# Recognizing a loop and its flanking helices in a lumazine-binding protein

This site on a lumazine-binding protein from Xanthomonadales posed a problem of mixed chemistry. Aromatic rings lay among charged side chains and exposed backbone, so an antibody Fv had to cover nonpolar surface while compensating polar groups for the water they lost.

Target sequence: MNSHRDVLDVAQKYLRGIYIGGSATLHEVFRESARVEDIVTGAFRSRSAAEYIATVASRQSPFAGGEEFAMAPTSITVLGDMAVVTADLRFLGNNYFNVLSFLRDNGRWGIAHKLFGSPRR

Starting Fv: VH: EVQLVQSGAEVKKPGESLKISCKGSGYSFLNWVTAWVRQMPGKGLEWMGMILAGLDEIRYSPSFQGQVTISADKSITTAYLQWSSLKASDTAMYYCARYGSEHRGSLEYWGQGTLVTVSS VL: DIVMTQTPLSSPVTLGQPASISCRSSQSLVDSNGDNSVSWLQQRPGQPPRLLIYKVSNRASGVPDRFSGSGAGTDFTLKISRVEAEDVGVYYCMQLYDVLLTFGGGTKVEIK

The two are predicted to dock like this:
Amino acid sequence: MNSHRDVLDVAQKYLRGIYIGGSATLHEVFRESARVEDIVTGAFRSRSAAEYIATVASRQSPFAGGEEFAMAPTSITVLGDMAVVTADLRFLGNNYFNVLSFLRDNGRWGIAHKLFGSPRR
Amino acid sequence: EVQLVQSGAEVKKPGESLKISCKGSGYSFLNWVTAWVRQMPGKGLEWMGMILAGLDEIRYSPSFQGQVTISADKSITTAYLQWSSLKASDTAMYYCARYGSEHRGSLEYWGQGTLVTVSS
Amino acid sequence: DIVMTQTPLSSPVTLGQPASISCRSSQSLVDSNGDNSVSWLQQRPGQPPRLLIYKVSNRASGVPDRFSGSGAGTDFTLKISRVEAEDVGVYYCMQLYDVLLTFGGGTKVEIK
């Protein structure tokens, strides 16, 4: 009532943002200082939230292509002003697993870090 | 099995309202785009618009913007196409169809159609 | 808006002979994955449309191999290698851009 619901709402907004390719939506859920990190291409990659959002906005979104909305949280843990949400995403021919770390700052939850992988490309 | 089942044929007079339905079953209705397609007698297919009910995303063809209302009832997995005041030119067959994820850019599943006849 | 222009409007063919239907888009249909997402529908008399070909050249389930699709960029073709009586109907190309779906004007195939 509470923090679990608040964190889940931000996570769902994030998933919608990935699906529609919505730059404004994603800027609302990421903290300005957030990093997005992965090794999907075989080499370590670390991007600012702004760099990552620009990449998402520059491609044809799964929504624009008429794809099923196949994204959902798989777990949520809240501890005080921090939280972790895991999620499964399927879009643009790939499966992804996301680990999203959250902080509550001035009463507002935002994504502080995104780690993701694709076990089969 | 994926099924789209539409409401029955309608015979109406000009000026009457109408709401026709398309019930999806056998899939996660809220996560898939449902389109409405018009076919006037002897004419081709016309995309009218779409709804993705789980995200409340609705889009209209420019030709149909303001002419009809697309909506859904999530609890019964049903999409709707609605007129506030029918015209004789609304006489047509109306189909619903679901977009296909594996067949991007396609309409993989179709309803049986709802014939709407509007006669003075 | 993407316009899909289909030719011919009518294709009377002799039973057992080939038919070819052309579809031209007003702009390139290559998506972010490099794929052309053009599909073909068949509508037999008195029936709803049915998916025939997707992603330019892939036959949908239950579609006979006498149907084939080809093309790239702006020009796409549906071919029926040997027209049978059951192939009578109207054929539509279609594409999806930014969730908006566009149909070609249709081609009526009939036996002469």

All structures and binding outcomes described here were predicted by computation, not measured. Binder residues carry the prefix HC (heavy chain) or LC (light chain), and unprefixed residues belong to the target. Numbering runs sequentially along each chain. Each trial modified the incumbent, the best design so far, and its mutations were carried forward only if they improved on it.

## Trial 1: LC Ser32→Thr

LC Ser32, in CDR-L1, only grazed Gln60. Mutation to threonine produced predicted binding equivalent to that of the starting design. The threonine rested against the target's Arg59, apparently to little effect.

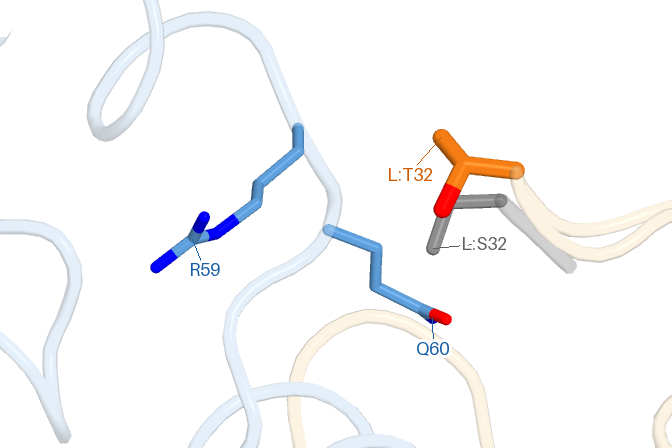
LC Ser32→Thr near target Arg59 and Gln60, with the old side chain gray, the new one orange and target residues blue. Each close-up shows one of several predicted models, with close polar atoms joined by dashes; only those that persist from model to model count as bonds in the text.

## Trial 2: LC Val99→Ala

LC Val99, in CDR-L3, lay against Phe63 and shared a backbone hydrogen bond with Ala64. The alanine variant was predicted to associate more readily and became the incumbent. Both contacts survived, suggesting that valine's extra methyl groups were unhelpful bulk where the two backbones met.

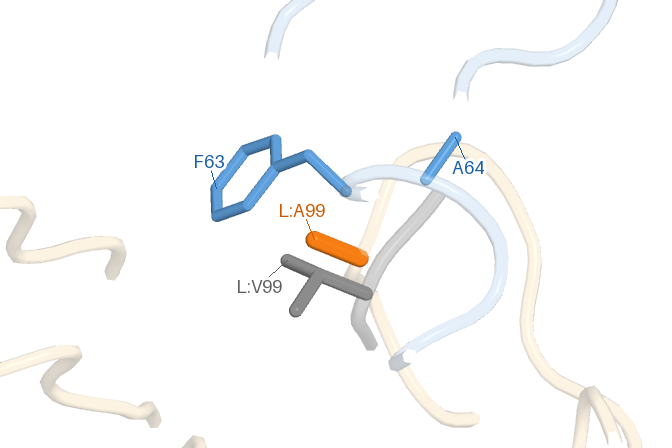
LC Val99→Ala beside Phe63 and Ala64.

## Trial 3: HC Tyr99→Met

HC Tyr99, in CDR-H3, covered Gly66. Carrying methionine there, the Fv was expected to bind much like the incumbent. Methionine also covered Gly66, so either side chain seemed adequate. New contacts from CDR-L3 to Gln60 and Ala64 brought no evident benefit.

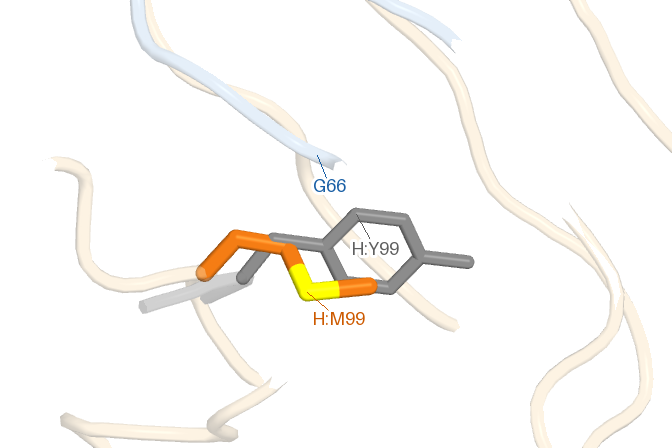
HC Tyr99→Met beside Gly66.

## Trial 4: HC Arg104→Asn and LC Ser32→Gly

HC Arg104, in CDR-H3, formed a salt bridge with Glu67 and a hydrogen bond to the Ser61 backbone, while LC Ser32 brushed Gln60. Asparagine and glycine, respectively, produced tighter predicted binding, and both were carried forward.

The asparagine hydrogen-bonded to Gln60 and, backbone to backbone, to Gly65, whereas the glycine made no lasting contact. HC Ser101 gained a backbone bond with Glu68, and HC His103 engaged Gln60. CDR-H3 may have settled more closely onto the target, although neither mutation could be credited alone.

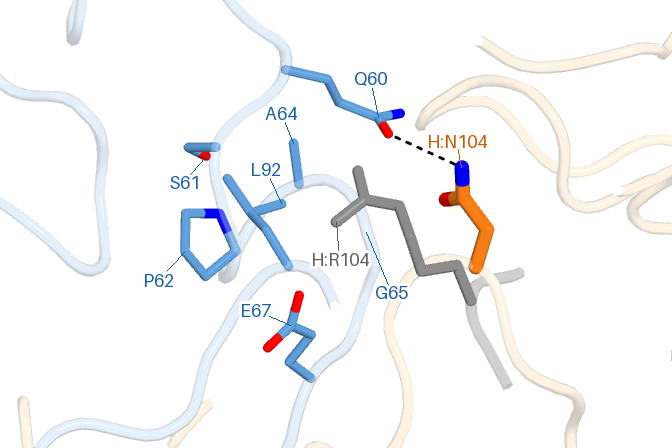
HC Arg104→Asn among Gln60, Ser61, Gly65 and Glu67.

## Trial 5: HC Gly54→Tyr, HC Leu55→Phe and HC Asn104→Arg

In CDR-H2, HC Gly54 had no stable contact and HC Leu55 touched Arg16, Tyr19 and Phe69. They became tyrosine and phenylalanine, while HC Asn104, bonded to Gln60 and Gly65, reverted to arginine. This variant was predicted to associate more readily and took over as incumbent.

The tyrosine hydrogen-bonded to Gln12, the phenylalanine lay against Arg16, and both rings met Phe69. Arginine kept the asparagine's bonding partners. Added aromatic packing was thus a plausible cause, though the mutations were not separated.

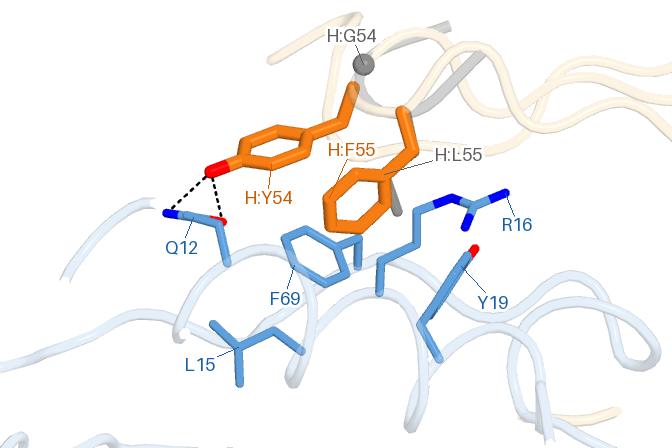
HC Gly54→Tyr and HC Leu55→Phe near Gln12, Arg16, Tyr19 and Phe69.

## Trial 6: HC Glu57→Arg and HC Gly100→Thr

HC Glu57, in CDR-H2, formed a salt bridge with Arg16 and touched Ile20 and Phe63. HC Gly100, in CDR-H3, skimmed Gly66 and Glu68. With arginine and threonine in their places, the Fv was expected to be a far weaker binder.

The arginine retained only Phe63, and the threonine grazed Gly66. The binder shifted, losing hydrogen bonds to Gln12 and Glu68. Placing a positive charge opposite Arg16 probably hurt, but crowding by threonine may have contributed.

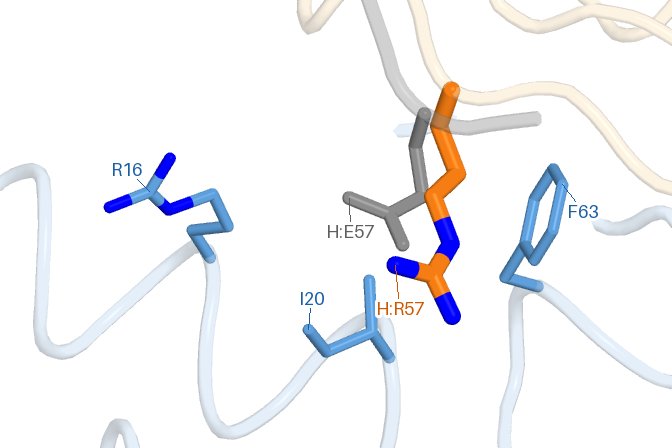
HC Glu57→Arg near Arg16, Ile20 and Phe63.

## Trial 7: HC Val33→Glu

HC Val33, in CDR-H1, sat against Phe63 and Gly66. Mutation to glutamate produced far looser predicted binding. The variant could not be placed reliably on the target, leaving its contacts unknown. A carboxylate was probably too costly to bury beside an aromatic ring.

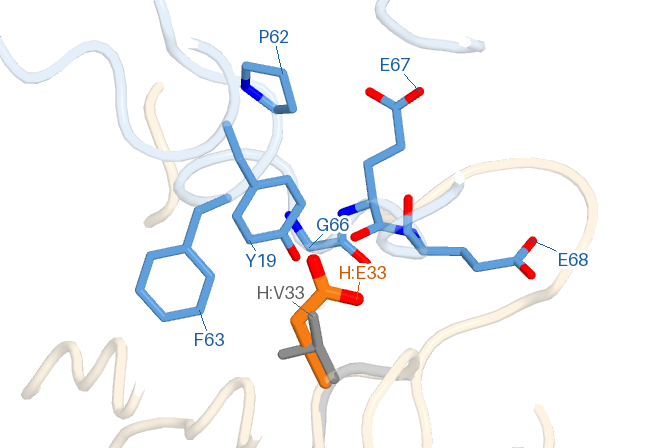
HC Val33→Glu laid onto the incumbent's pose, near Tyr19, Phe63, Gly66 and Glu68.

## Trial 8: HC Phe55→Met and LC Ala99→Leu

HC Phe55 contacted Arg16 and Phe69, and LC Ala99 now rested on Ala64. The variant with methionine and leucine was predicted to associate far less readily than the incumbent.

Methionine reached Arg16, Tyr19 and Ile20 but left Phe69, while leucine touched Phe63 and made a backbone bond with Ala64. The binder moved, gaining some contacts as HC Val33 and HC Met50 parted from Phe63. The missing ring, the bulkier leucine or both could have been responsible.

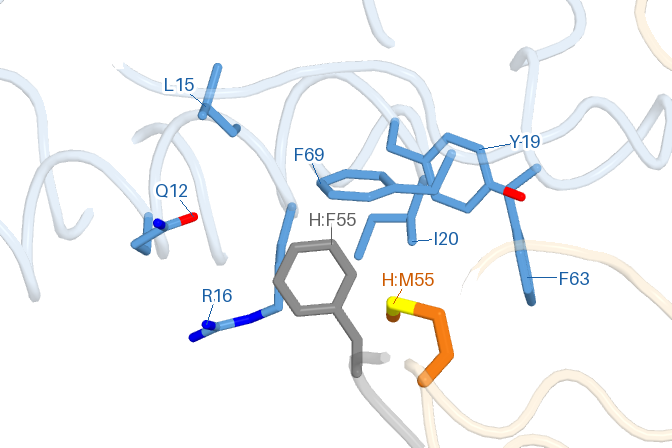
HC Phe55→Met near Arg16, Tyr19, Ile20 and Phe69.

## Trial 9: HC Met50→Phe, HC Leu52→Phe and HC Ile58→His

Within CDR-H2, HC Met50 touched Phe63 and Ala64, HC Leu52 nestled among Tyr19, Phe63 and Phe69, and HC Ile58 grazed Phe63. Carrying all three mutations, the Fv was expected to be a much weaker binder.

In an altered pose, HC Phe52 kept its aromatic neighbours, but the other new residues had no persistent contact and the bond to Gln12 disappeared. Rigid rings may not have fitted a space that suited aliphatic chains.

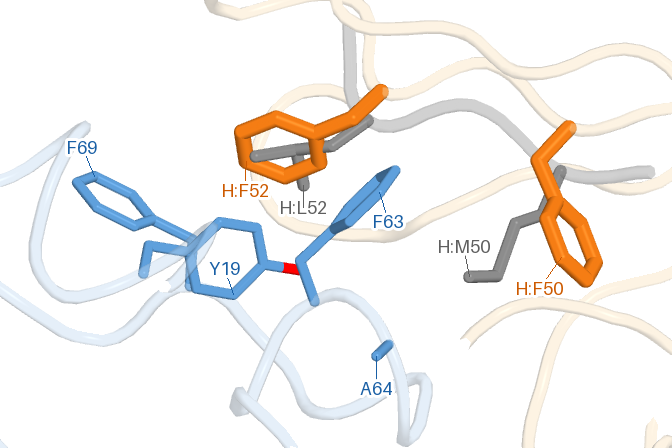
HC Met50→Phe and HC Leu52→Phe near Tyr19, Phe63, Ala64 and Phe69.

## Trial 10: HC Leu52→Ala, HC Phe55→Val and HC Gly100→Asp

HC Leu52 and HC Phe55 together covered Arg16, Tyr19, Phe63 and Phe69, while HC Gly100 lay just within reach of Gly66 and Glu68. The three mutations produced far looser computed binding.

Alanine lost Phe69, valine touched Arg16, Tyr19 and Phe69, and aspartate found no steady partner. Polar contacts were both gained and lost. Thinner nonpolar packing was one possible cause, and a negative charge near Glu68 another.

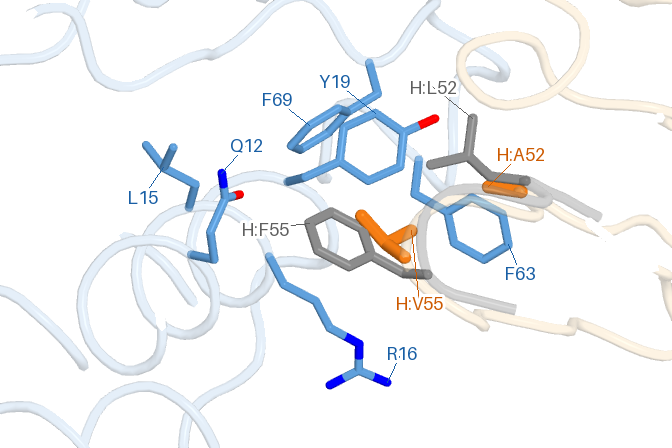
HC Leu52→Ala and HC Phe55→Val near Arg16, Tyr19, Phe63 and Phe69.

## Trial 11: HC Asn31→Ala and LC Tyr97→Ala

HC Asn31, in CDR-H1, held the Phe69 backbone through both its main chain and its side chain. In CDR-L3, the LC Tyr97 backbone bonded to Gln60. The double alanine variant was predicted to associate less readily.

HC Ala31 kept only the main-chain bond, and LC Ala97 scarcely reached Gln60. CDR-H3 also lost bonds to Glu68 and Gln60. These losses apparently outweighed the gains, which included a salt bridge from HC Glu102 to Arg90.

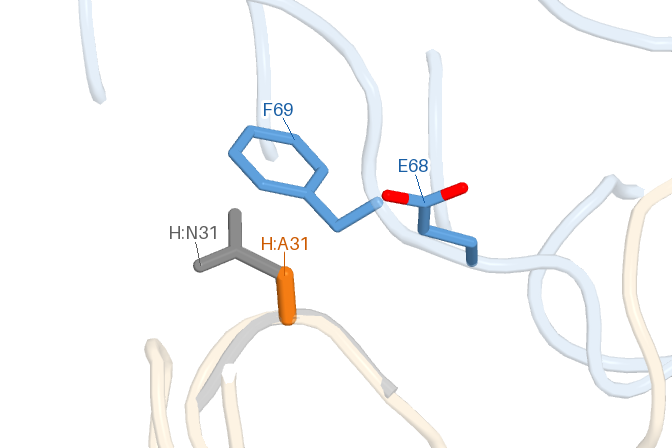
HC Asn31→Ala beside Glu68 and Phe69.

## Trial 12: HC Phe55→Gln

The HC Phe55 ring spanned Arg16 and Phe69. With glutamine as its only change, the Fv was expected to be a far weaker binder. Glutamine kept Arg16 but lost Phe69, and the HC Asn31 side chain released the Phe69 backbone. A polar amide seemed a poor substitute for a broad nonpolar face.

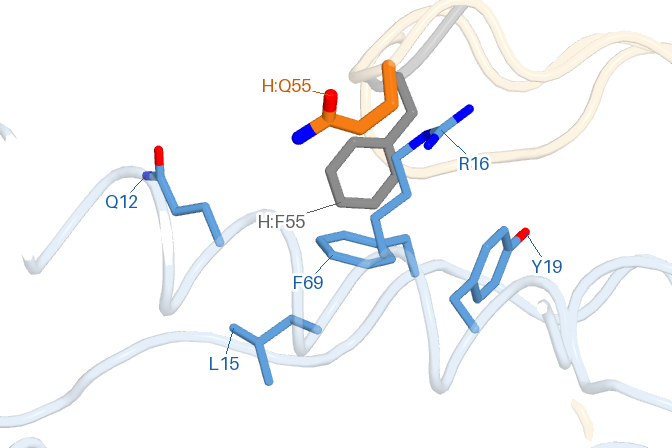
HC Phe55→Gln near Arg16, Tyr19 and Phe69.

## Trial 13: LC Ala99→Met

LC Ala99 rested against Ala64. Lengthening it to methionine produced looser predicted binding. The Ala64 contact remained, but HC Arg59 lost its own contact there, and CDR-H3 exchanged interactions with Glu68 for others with Gly65 and Glu67. Extra bulk probably disturbed the fit, consistent with the valine and leucine variants.

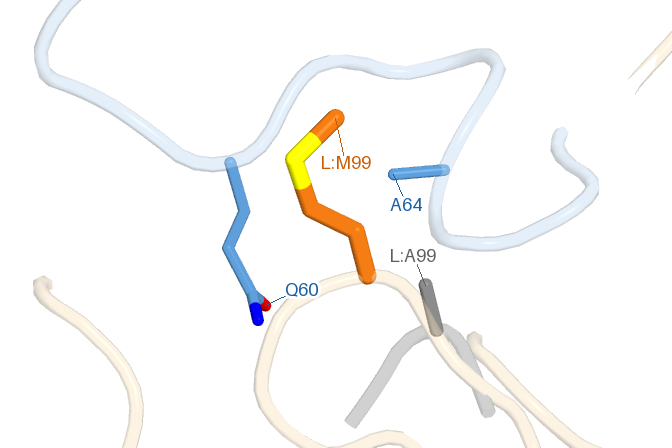
LC Ala99→Met near Gln60 and Ala64.

## Trial 14: HC Phe55→Ile and HC His103→Asn

HC Phe55 lay on Arg16 and Phe69, while HC His103, in CDR-H3, bonded to Gln60 and touched Gly65 and Leu92. The variant with isoleucine and asparagine was predicted to associate much less readily.

Isoleucine contacted Arg16, Tyr19 and Phe69, but asparagine made no sustained contact, and bonds to Gln12 and Glu68 were lost elsewhere. Removing either ring might have loosened the interactions around it.

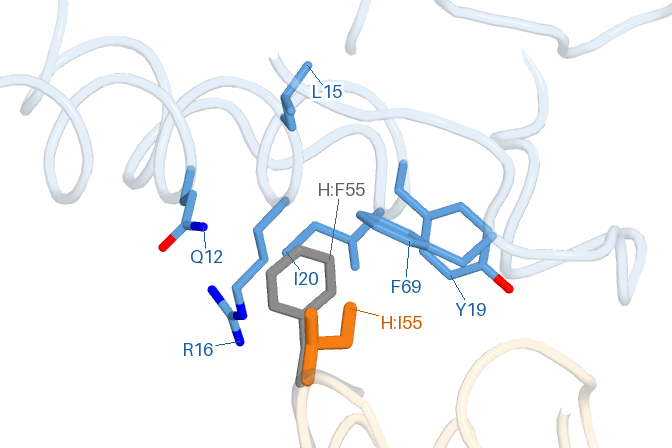
HC Phe55→Ile near Gln12, Arg16, Tyr19 and Phe69.

## Trial 15: HC Ser101→His

HC Ser101, in CDR-H3, leaned on Glu68 and shared a backbone hydrogen bond with it. Carrying histidine, the Fv was expected to bind about as well as the incumbent. Both interactions persisted, presumably because they depended little on the side chain.

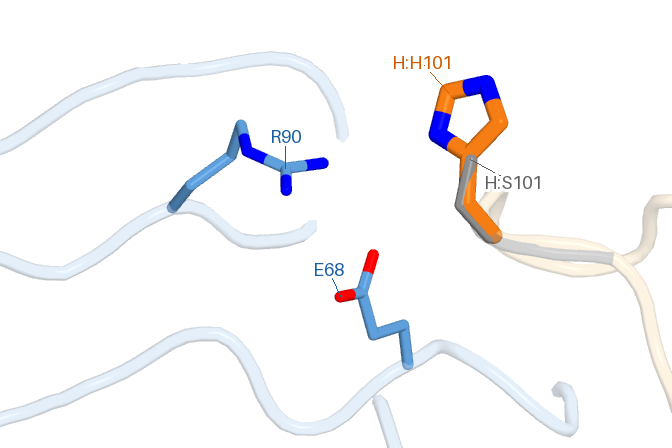
HC Ser101→His near Glu68 and Arg90.

## Trial 16: HC Trp32→His

HC Trp32, in CDR-H1, lay against Glu68. Mutation to histidine produced equivalent predicted binding. The smaller ring still touched Glu68 and apparently sufficed, while new CDR-H3 contacts with Glu67 and Glu68 gave no clear advantage.

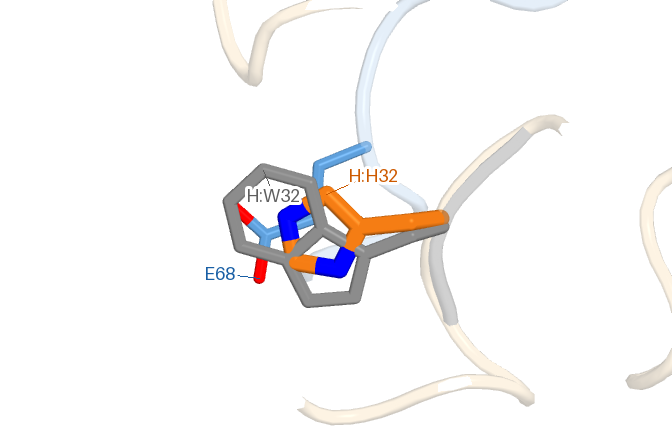
HC Trp32→His beside Glu68.

## What this target wants from a binder

The best design came from trial 5 and was predicted to bind far better than the starting Fv, with a confidently modelled interface. It carried HC Gly54→Tyr, HC Leu55→Phe, LC Ser32→Gly and LC Val99→Ala.

Final Fv: VH: EVQLVQSGAEVKKPGESLKISCKGSGYSFLNWVTAWVRQMPGKGLEWMGMILAYFDEIRYSPSFQGQVTISADKSITTAYLQWSSLKASDTAMYYCARYGSEHRGSLEYWGQGTLVTVSS VL: DIVMTQTPLSSPVTLGQPASISCRSSQSLVDGNGDNSVSWLQQRPGQPPRLLIYKVSNRASGVPDRFSGSGAGTDFTLKISRVEAEDVGVYYCMQLYDALLTFGGGTKVEIK

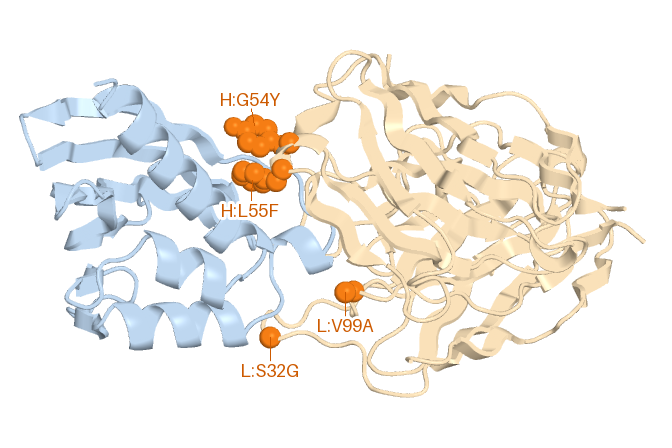
The final complex, with the target pale blue, the binder pale orange and the side chains that differ from the start as orange spheres.

The predictions favored a fitted nonpolar surface over Tyr19, Phe63 and Phe69, built from aliphatic HC Val33, HC Met50 and HC Leu52 and aromatic HC Tyr54 and HC Phe55. Beside it, they favored acidic HC Glu57 opposite Arg16 and small LC Ala99 against Ala64. Hydrogen bonds from HC Asn31, HC Ser101, HC His103 and HC Arg104 secured Gln60 and the backbone of Gly65, Glu68 and Phe69. Histidine was tolerated at HC 32 or HC 101, as was methionine at HC 99.

Single mutations argued most directly against a carboxylate at HC 33, a polar amide at HC 55 and bulk at LC 99. With less certainty, combined mutations argued against reversing the charge at HC 57, resizing HC 50 or HC 52, adding a side chain to HC Gly100, or giving up the hydrogen-bonding side chains of HC Asn31 and HC His103.